# Editing a minibinder against a bacterial adenylyltransferase

An arginine sits in a loop of bacterial D-glycero-beta-D-manno-heptose 1-phosphate adenylyltransferase, offering a positive charge between an isoleucine and a tyrosine. An 83-residue minibinder lays its second and third helices across this loop and the surrounding surface. All structures and effects on binding described here are computed, not measured.

Target sequence: MFKLNSNIEKKLEELRRAGKKLVFTNGCFDIIHAGHIKLLKEARALGDFLIVGLNSDNSVKRLKGANRPINDEMKRRDVLEAIRYVDELIIFEEDTPLELILALKPDVLVKGSDYGKGEIVGEKEVTSWGGKVVRVNLLQGESTTSLIIKCDERITEI

Starting binder: DEDEDEDDEDFDEDSEEGRRRLLEKYKYRLNMQLDDLLDDQEEYYALSKDGSHPKKVKKLAKSMMKQIKRIQKTYDKITELSQ

Structure prediction before any mutation:
């Protein structure tokens, strides 16, 4: 079971009392690119408060291999918290955000659509309490892997 | 190649208030840089799909590479100041 700190719990209570919508999205956010910004901007526009779930370093390594992440979780956190669309950020150690989603019970769950397939973790649960799941169309070719290549090489052969 | 920005002449990185003000400056800059990059990326893909403006596409790609490098510098400043 995921434990939320007391500041987050107080914020969630305030939002609920005011009838405001909580939006949640998650990801590794290793190297920031335009697709990430589009995702965050559109997610924030769907509600009143955006919480981003950030995979820990160990979670990323299990998902993407030992050579990832390029940026450690503290750096990724510092940058994401600086982005004006992000109201709160929570690091999670699990392989999926499911336990965090269950703890937060967001009104809107947002996921990027460039992945294109399979289930969205938490979709059934969010729908069960009356929330909605929204897919944001990421810009084509702007995965973290694509951006790493572009950052290490000049853009001459896209 | 761009100057790192004029450091605020009265900021003291070692004082709490100086660090806080400098951090707020770089956070603001980051958000403006990200908005600009997103706008250019959307134009890049639109022109690329159209296929009739290869010179503009190449120019946008070069501009976006410069933007990414500037964003990385701003990123590094934020992480440094957050320590």
């Amino acid at each position: 079971m995921f434990k939320l700190n007391s500041n987050i719990e107080k914020k969630l209570e305030e939002l609920r009392r005011a009838g405001k919508k909580l939006v949640f999205t998650n990801g590794c956010f290793d190297i920031i690119h335009a697709g990430h910004i589009k995702l965050l901007k559109e997610a924030r526009a769907l509600g009143d408060f955006l919480i981003v779930g950030l995979n820990s370093d160990n979670s990323v390594k299990r998902l993407k291999g030992a050579n990832r992440p390029i940026n450690d979780e503290m750096k990724r956190r510092d940058v994401l918290e600086a982005i004006r669309y992000v109201d709160e950020l929570i690091i999670f150690e699990e392989d999926t955000p499911l336990e965090l989603i269950l703890a937060l019970k967001p009104d809107v769950l947002v996921k990027g659509s460039d992945y294109g397939k399979g289930e969205i973790v938490g979709e059934k649960e969010v729908t069960s309490w009356g929330g909605k799941v929204v897919r944001v169309n990421l810009l084509q070719g702007e995965s973290t892997t694509s951006l790493i290549i572009k950052c290490d090489e000049r853009i001459t052969e896209i | 190649d761009e100057d790192e920005d004029e450091d605020d002449e009265d900021f003291d990185e070692d004082s709490e208030e100086g660090r806080r003000r400098l951090l707020e400056k770089y956070k603001y800059r980051l958000n403006m840089q990200l908005d600009d990059l997103l706008d250019d990326q959307e134009e890049y893909y639109a022109l690329s799909k159209d296929g009739s403006h290869p010179k503009k596409v190449k120019k946008l790609a070069k501009s976006m590479m410069k933007q990414i490098k500037r964003i990385q510098k701003t990123y590094d400043k934020i992480t440094e100041l957050s320590q």

Each trial edits the incumbent, the best binder design so far.

## Trial 1: D35K

Problem. Binder D35, on helix 2, forms a salt bridge with target R84 and a hydrogen bond with target Y85. What does lysine do here?

Solution. The variant is predicted to bind far worse, and no reliable pose emerges. A positive charge probably repels target R84.

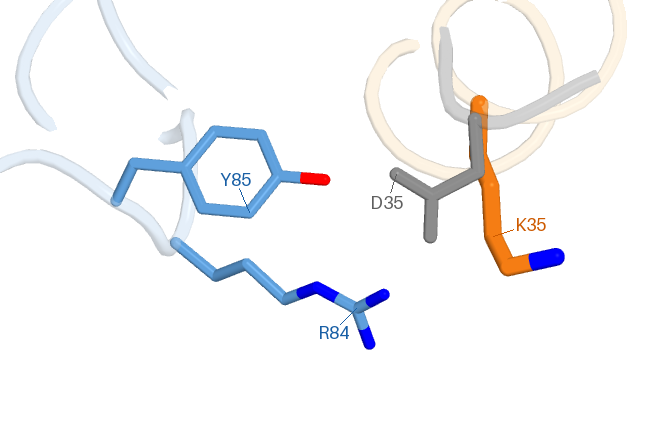
D35K near target R84 and Y85, with the old side chain gray, the new one orange and target residues blue. Here and below, any dashes link polar atoms that lie close in one sampled model; the text goes by what most predictions agree on, which may be fewer bonds.

## Trial 2: Y75D and I78H

Problem. On helix 3, binder Y75 rests against target V79, and binder I78 against target A82. How do aspartate and histidine compare?

Solution. The pair ranks far lower, with its placement uncertain. Lost nonpolar packing is a plausible cause, though neither edit can be blamed individually.

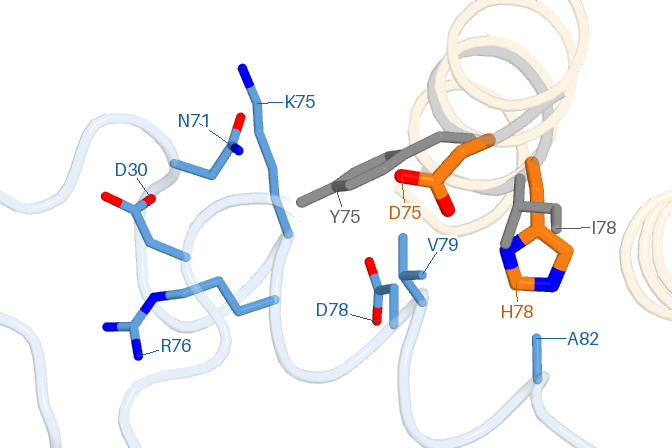
Y75D and I78H, laid onto the incumbent's pose, near target V79 and A82.

## Trial 3: T79V

Problem. Binder T79, on helix 3, lies against target K75. What follows when a methyl replaces its hydroxyl?

Solution. The predicted effect is strongly negative, and the binder cannot be placed with confidence. This position may prefer a small polar group, but the contacts do not explain so large a drop.

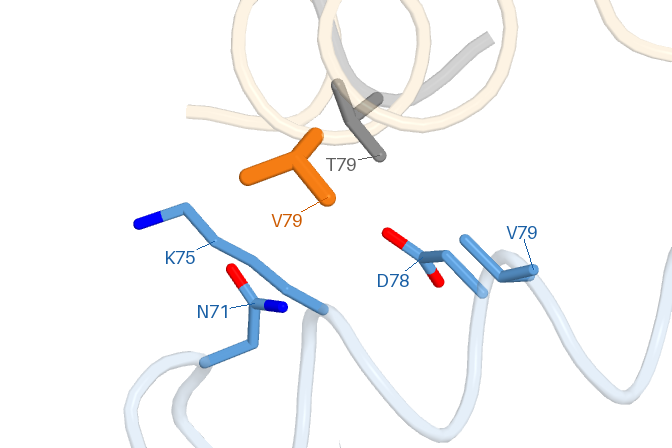
T79V near target K75, D78 and V79.

## Trial 4: L37E and Y75Q

Problem. Binder L37, on helix 2, meets target A34, while binder Y75 meets target V79. How do glutamate and glutamine fare?

Solution. This design is predicted to bind far better and becomes the incumbent. Binder Q75 retains the target V79 contact and hydrogen-bonds to the backbone of target I32. Binder E37 only grazes target A34, and binder I68 now reaches target I148. The backbone bond may drive the gain, but this trial cannot separate the edits.

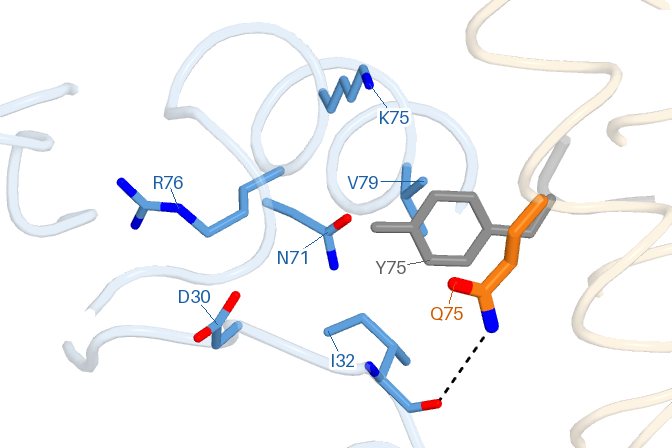
Y75Q near target I32 and V79.

## Trial 5: Q72K

Problem. Binder Q72, on helix 3, hydrogen-bonds to target D152. What happens with lysine?

Solution. Predicted binding is about the same, so the incumbent stays. Binder K72 finds no lasting partner, suggesting that the bond is dispensable. Binder I78 gains contact with target D78, while binder I68 loses target I148.

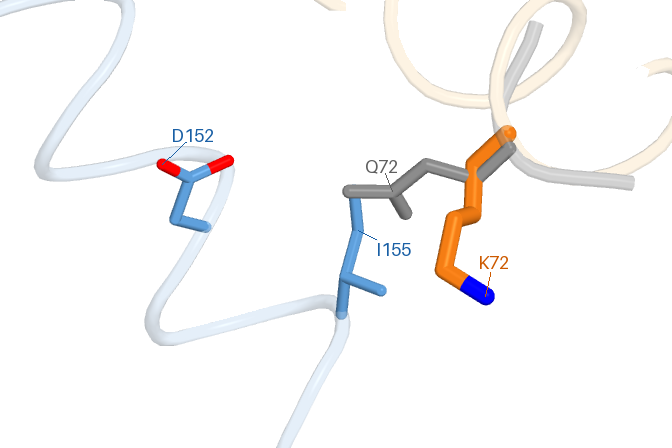
Q72K near target D152 and I155.

## Trial 6: Q72H

Problem. How does histidine fare in place of binder Q72, the partner of target D152?

Solution. It ranks about level and is not kept. Binder H72 hydrogen-bonds to target D152 and sits against both it and target I31. Position 72 appears tolerant, with added contact bringing no clear benefit.

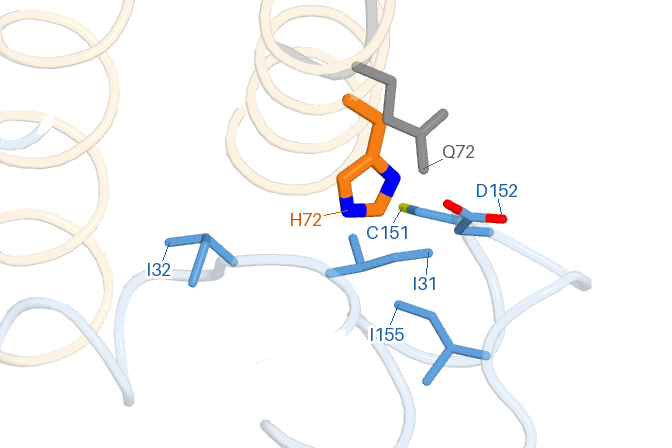
Q72H near target I31 and D152.

## Trial 7: L34K

Problem. Binder L34, on helix 2, nestles against target I37 and I83. What is the effect of lysine?

Solution. The variant is expected to be a far weaker binder. It adopts a different pose, where binder K34 contacts target Y115 and forms a salt bridge and backbone hydrogen bond with target D114. The isoleucine patch probably disfavors a buried charge, and the new bonds apparently cannot compensate.

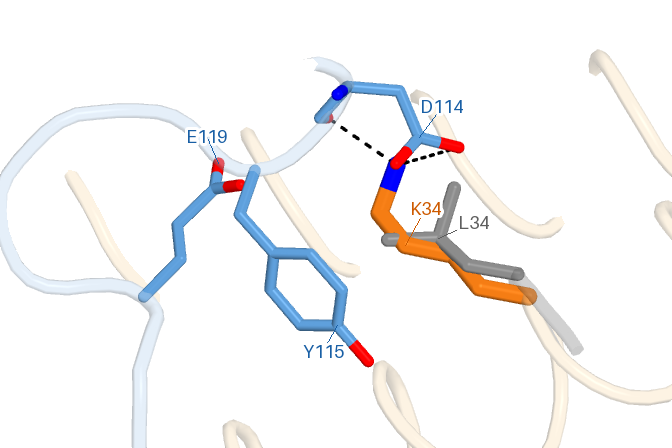
L34K near target D114 and Y115, with the old binder laid onto the new pose.

## Trial 8: D35E and T79E

Problem. Binder D35 bonds with target R84 and Y85, and binder T79 touches target K75. What if both become glutamate?

Solution. The result is a far poorer predicted binder. Binder E35 keeps the bond to target Y85 but switches its salt bridge to target K41, while binder E79 still touches target K75. Either longer side chain might fit poorly; their effects are not separated.

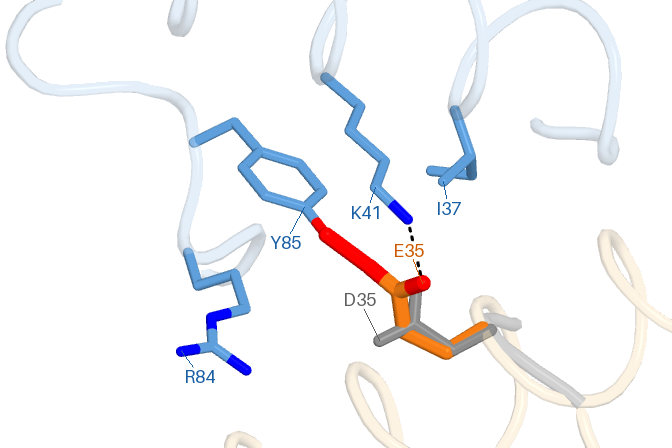
D35E near target K41, R84 and Y85.

## Trial 9: Q41I

Problem. Binder Q41, on helix 2, contacts target A34 and L139. Where does isoleucine rank?

Solution. It ranks about even, leaving the incumbent in place. Binder I41 touches target A34 and I148, perhaps trading one contact for another of similar worth.

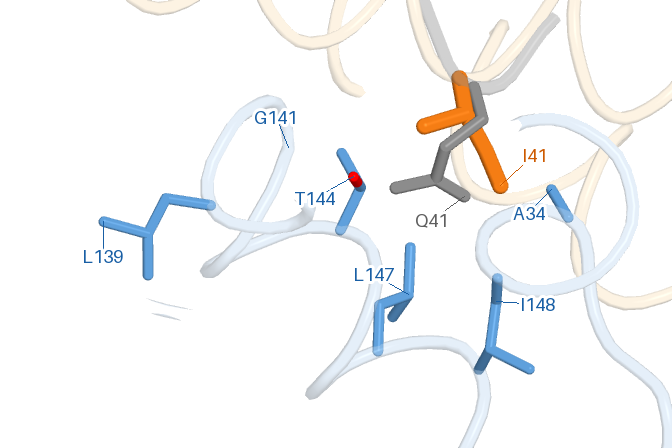
Q41I near target A34, L139 and I148.

## Trial 10: K62V

Problem. Binder K62, on helix 3, has no consistent target partner. Does valine change the prediction?

Solution. The predicted effect is roughly neutral, and the edit is dropped. Binder V62 also lacks a partner, which probably explains the indifference, although binder Q41 loses contact with target L139.

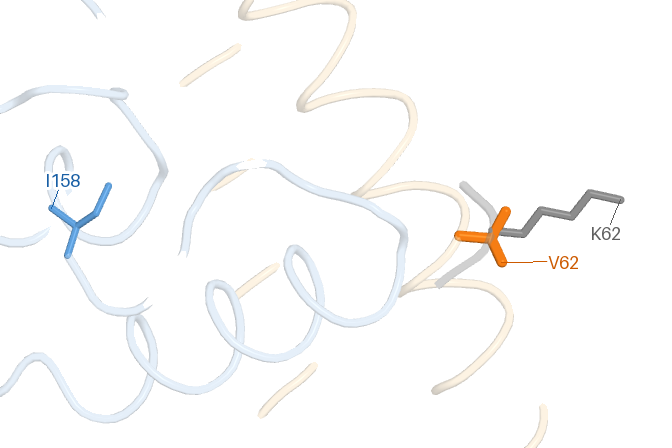
K62V with target I158.

## Trial 11: E42A and Y45G

Problem. On helix 2, binder E42 brushes target L139, and binder Y45 leans on target Q140. What comes of shrinking both?

Solution. Expected binding hardly changes, and the incumbent remains. Neither new residue holds a target contact, so this end of the helix seems to contribute little.

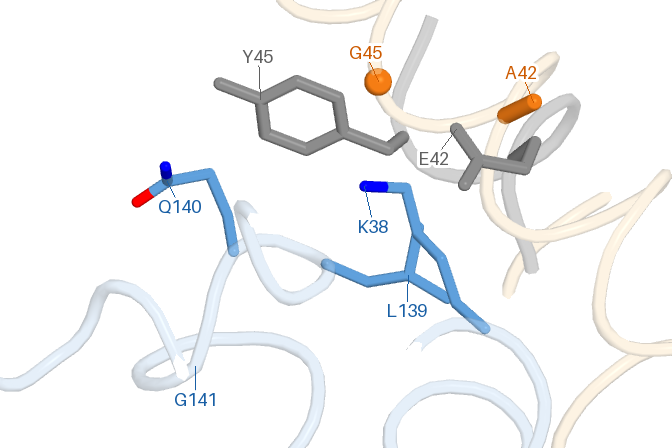
E42A and Y45G near target L139 and Q140.

## Trial 12: D35N

Problem. Binder D35 pairs with target R84 and Y85. How does its neutral counterpart, asparagine, compare?

Solution. The two rank about equally, and aspartate stays. Binder N35 loses the salt bridge but keeps the hydrogen bond to target Y85. Alongside the lysine and glutamate variants, this suggests that a short polar side chain matters more than negative charge.

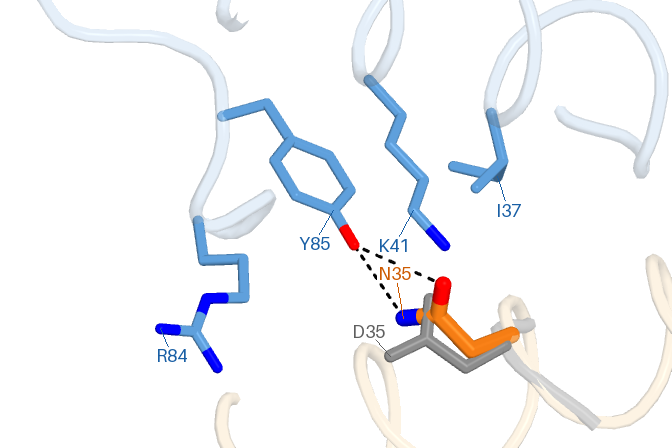
D35N near target R84 and Y85.

## Trial 13: I68Y

Problem. Binder I68, on helix 3, touches target I148. What does tyrosine do in its place?

Solution. The variant is a better predicted binder and takes over as incumbent. Binder Y68 lies against target I31, C151 and D152, hydrogen-bonding to the last. Its broad ring probably covers this surface more fully.

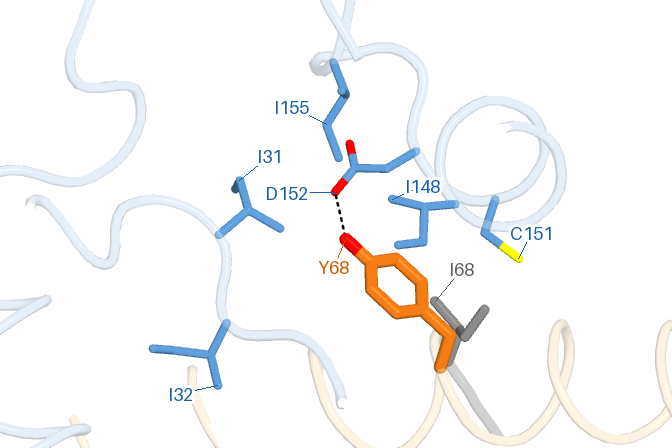
I68Y near target I31, I148, C151 and D152.

## Trial 14: L30H and Y68F

Problem. Binder L30, on helix 2, skims target V79 and A82, while binder Y68 contacts target I31, C151 and D152. How do histidine and phenylalanine fare?

Solution. Predicted binding holds about steady, and neither edit is kept. Binder H30 remains marginal, and binder F68 meets target I31 and I148 without a hydrogen bond. Binder L38 and M65 lose contact with target I37 and K150, respectively. The ring may matter more than the hydroxyl, though the paired edits could mask each other.

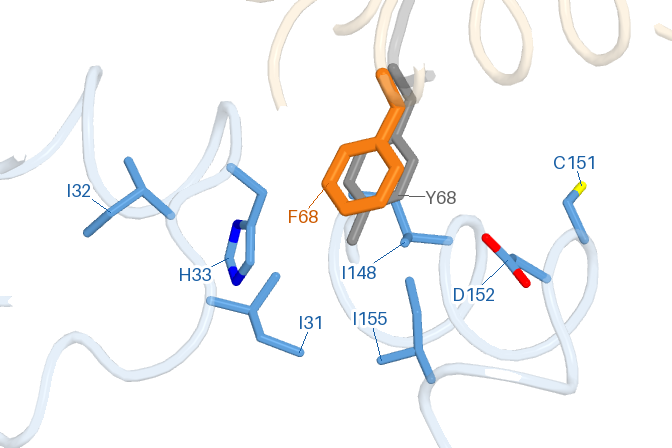
Y68F near target I31, I148 and D152.

## Trial 15: A61S

Problem. Binder A61, on helix 3, makes slight contact with target L147. What does adding a hydroxyl do?

Solution. The ranking is essentially unchanged, so the incumbent stands. Binder S61 touches target L147 just as lightly, suggesting a peripheral position. Binder L38 loses contact with target I37.

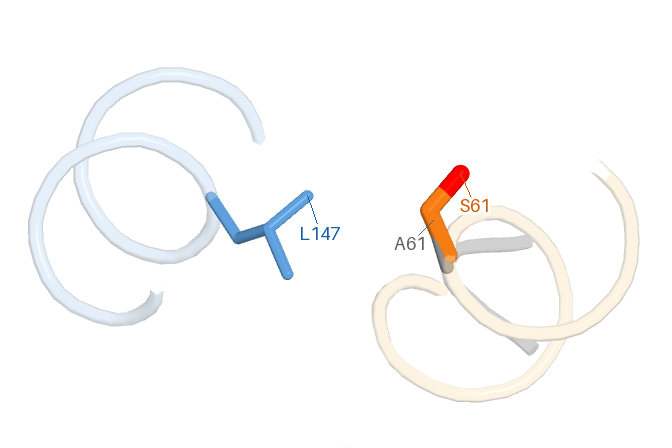
A61S near target L147.

## Trial 16: E37L

Problem. In the incumbent, binder E37 rests on target A34. What happens when leucine returns?

Solution. This variant is predicted to bind better and is carried forward. Binder L37 also rests on target A34, and binder Q41 gains hydrogen bonds to target T144 and the target L139 backbone. Binder Y68 gains contact with target H33 while losing its bond and packing with target D152. Leucine probably suits the nonpolar alanine better, which also points to Y75Q as the likely source of the gain in trial 4.

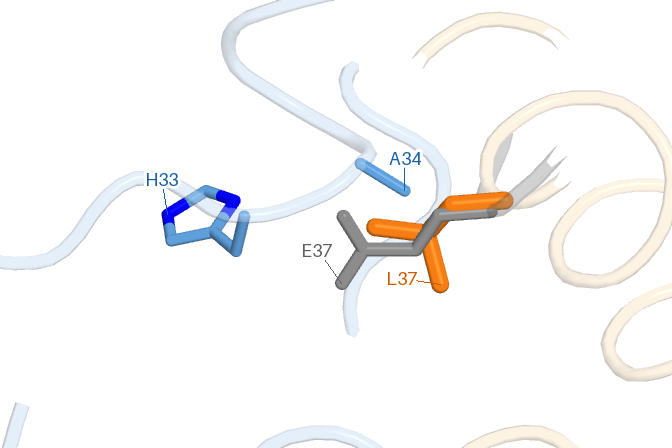
E37L near target H33 and A34.

## The resulting design

The design from trial 16 is the best overall and is predicted to bind far better than the start. Its net edits are I68Y and Y75Q.

Final binder: DEDEDEDDEDFDEDSEEGRRRLLEKYKYRLNMQLDDLLDDQEEYYALSKDGSHPKKVKKLAKSMMKQYKRIQKTQDKITELSQ

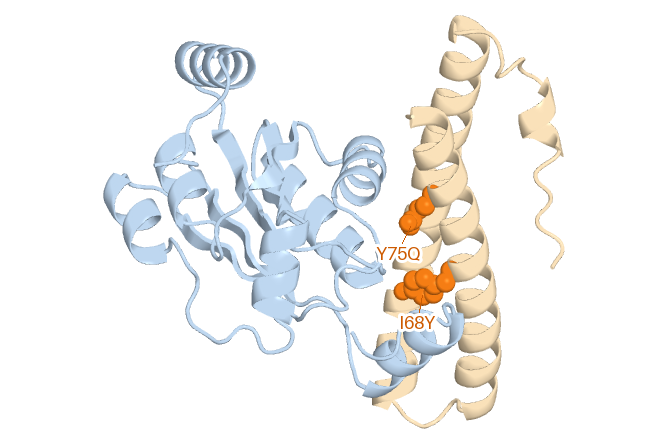
The final complex, with the target pale blue, the binder pale orange and side chains that differ from the start as orange spheres.

## What this target wants

On binder helix 2, the predictions favor leucine at 34 against target I37 and I83, and leucine at 37 against target A34. They favor aspartate or asparagine at 35 beside target Y85, near where binder N31 hydrogen-bonds to the backbone of target A82 and R84.

On binder helix 3, they favor an aromatic ring at 68 near target I148 and C151, threonine at 79 against target K75, and probably glutamine at 75 against target V79, although its backbone bond is absent from the final model.

Binder positions 30, 41, 42, 45, 61, 62 and 72 tolerate the edits tried. The predictions argue against lysine at 34 or 35, valine at 79, and the pairs Y75D with I78H and D35E with T79E.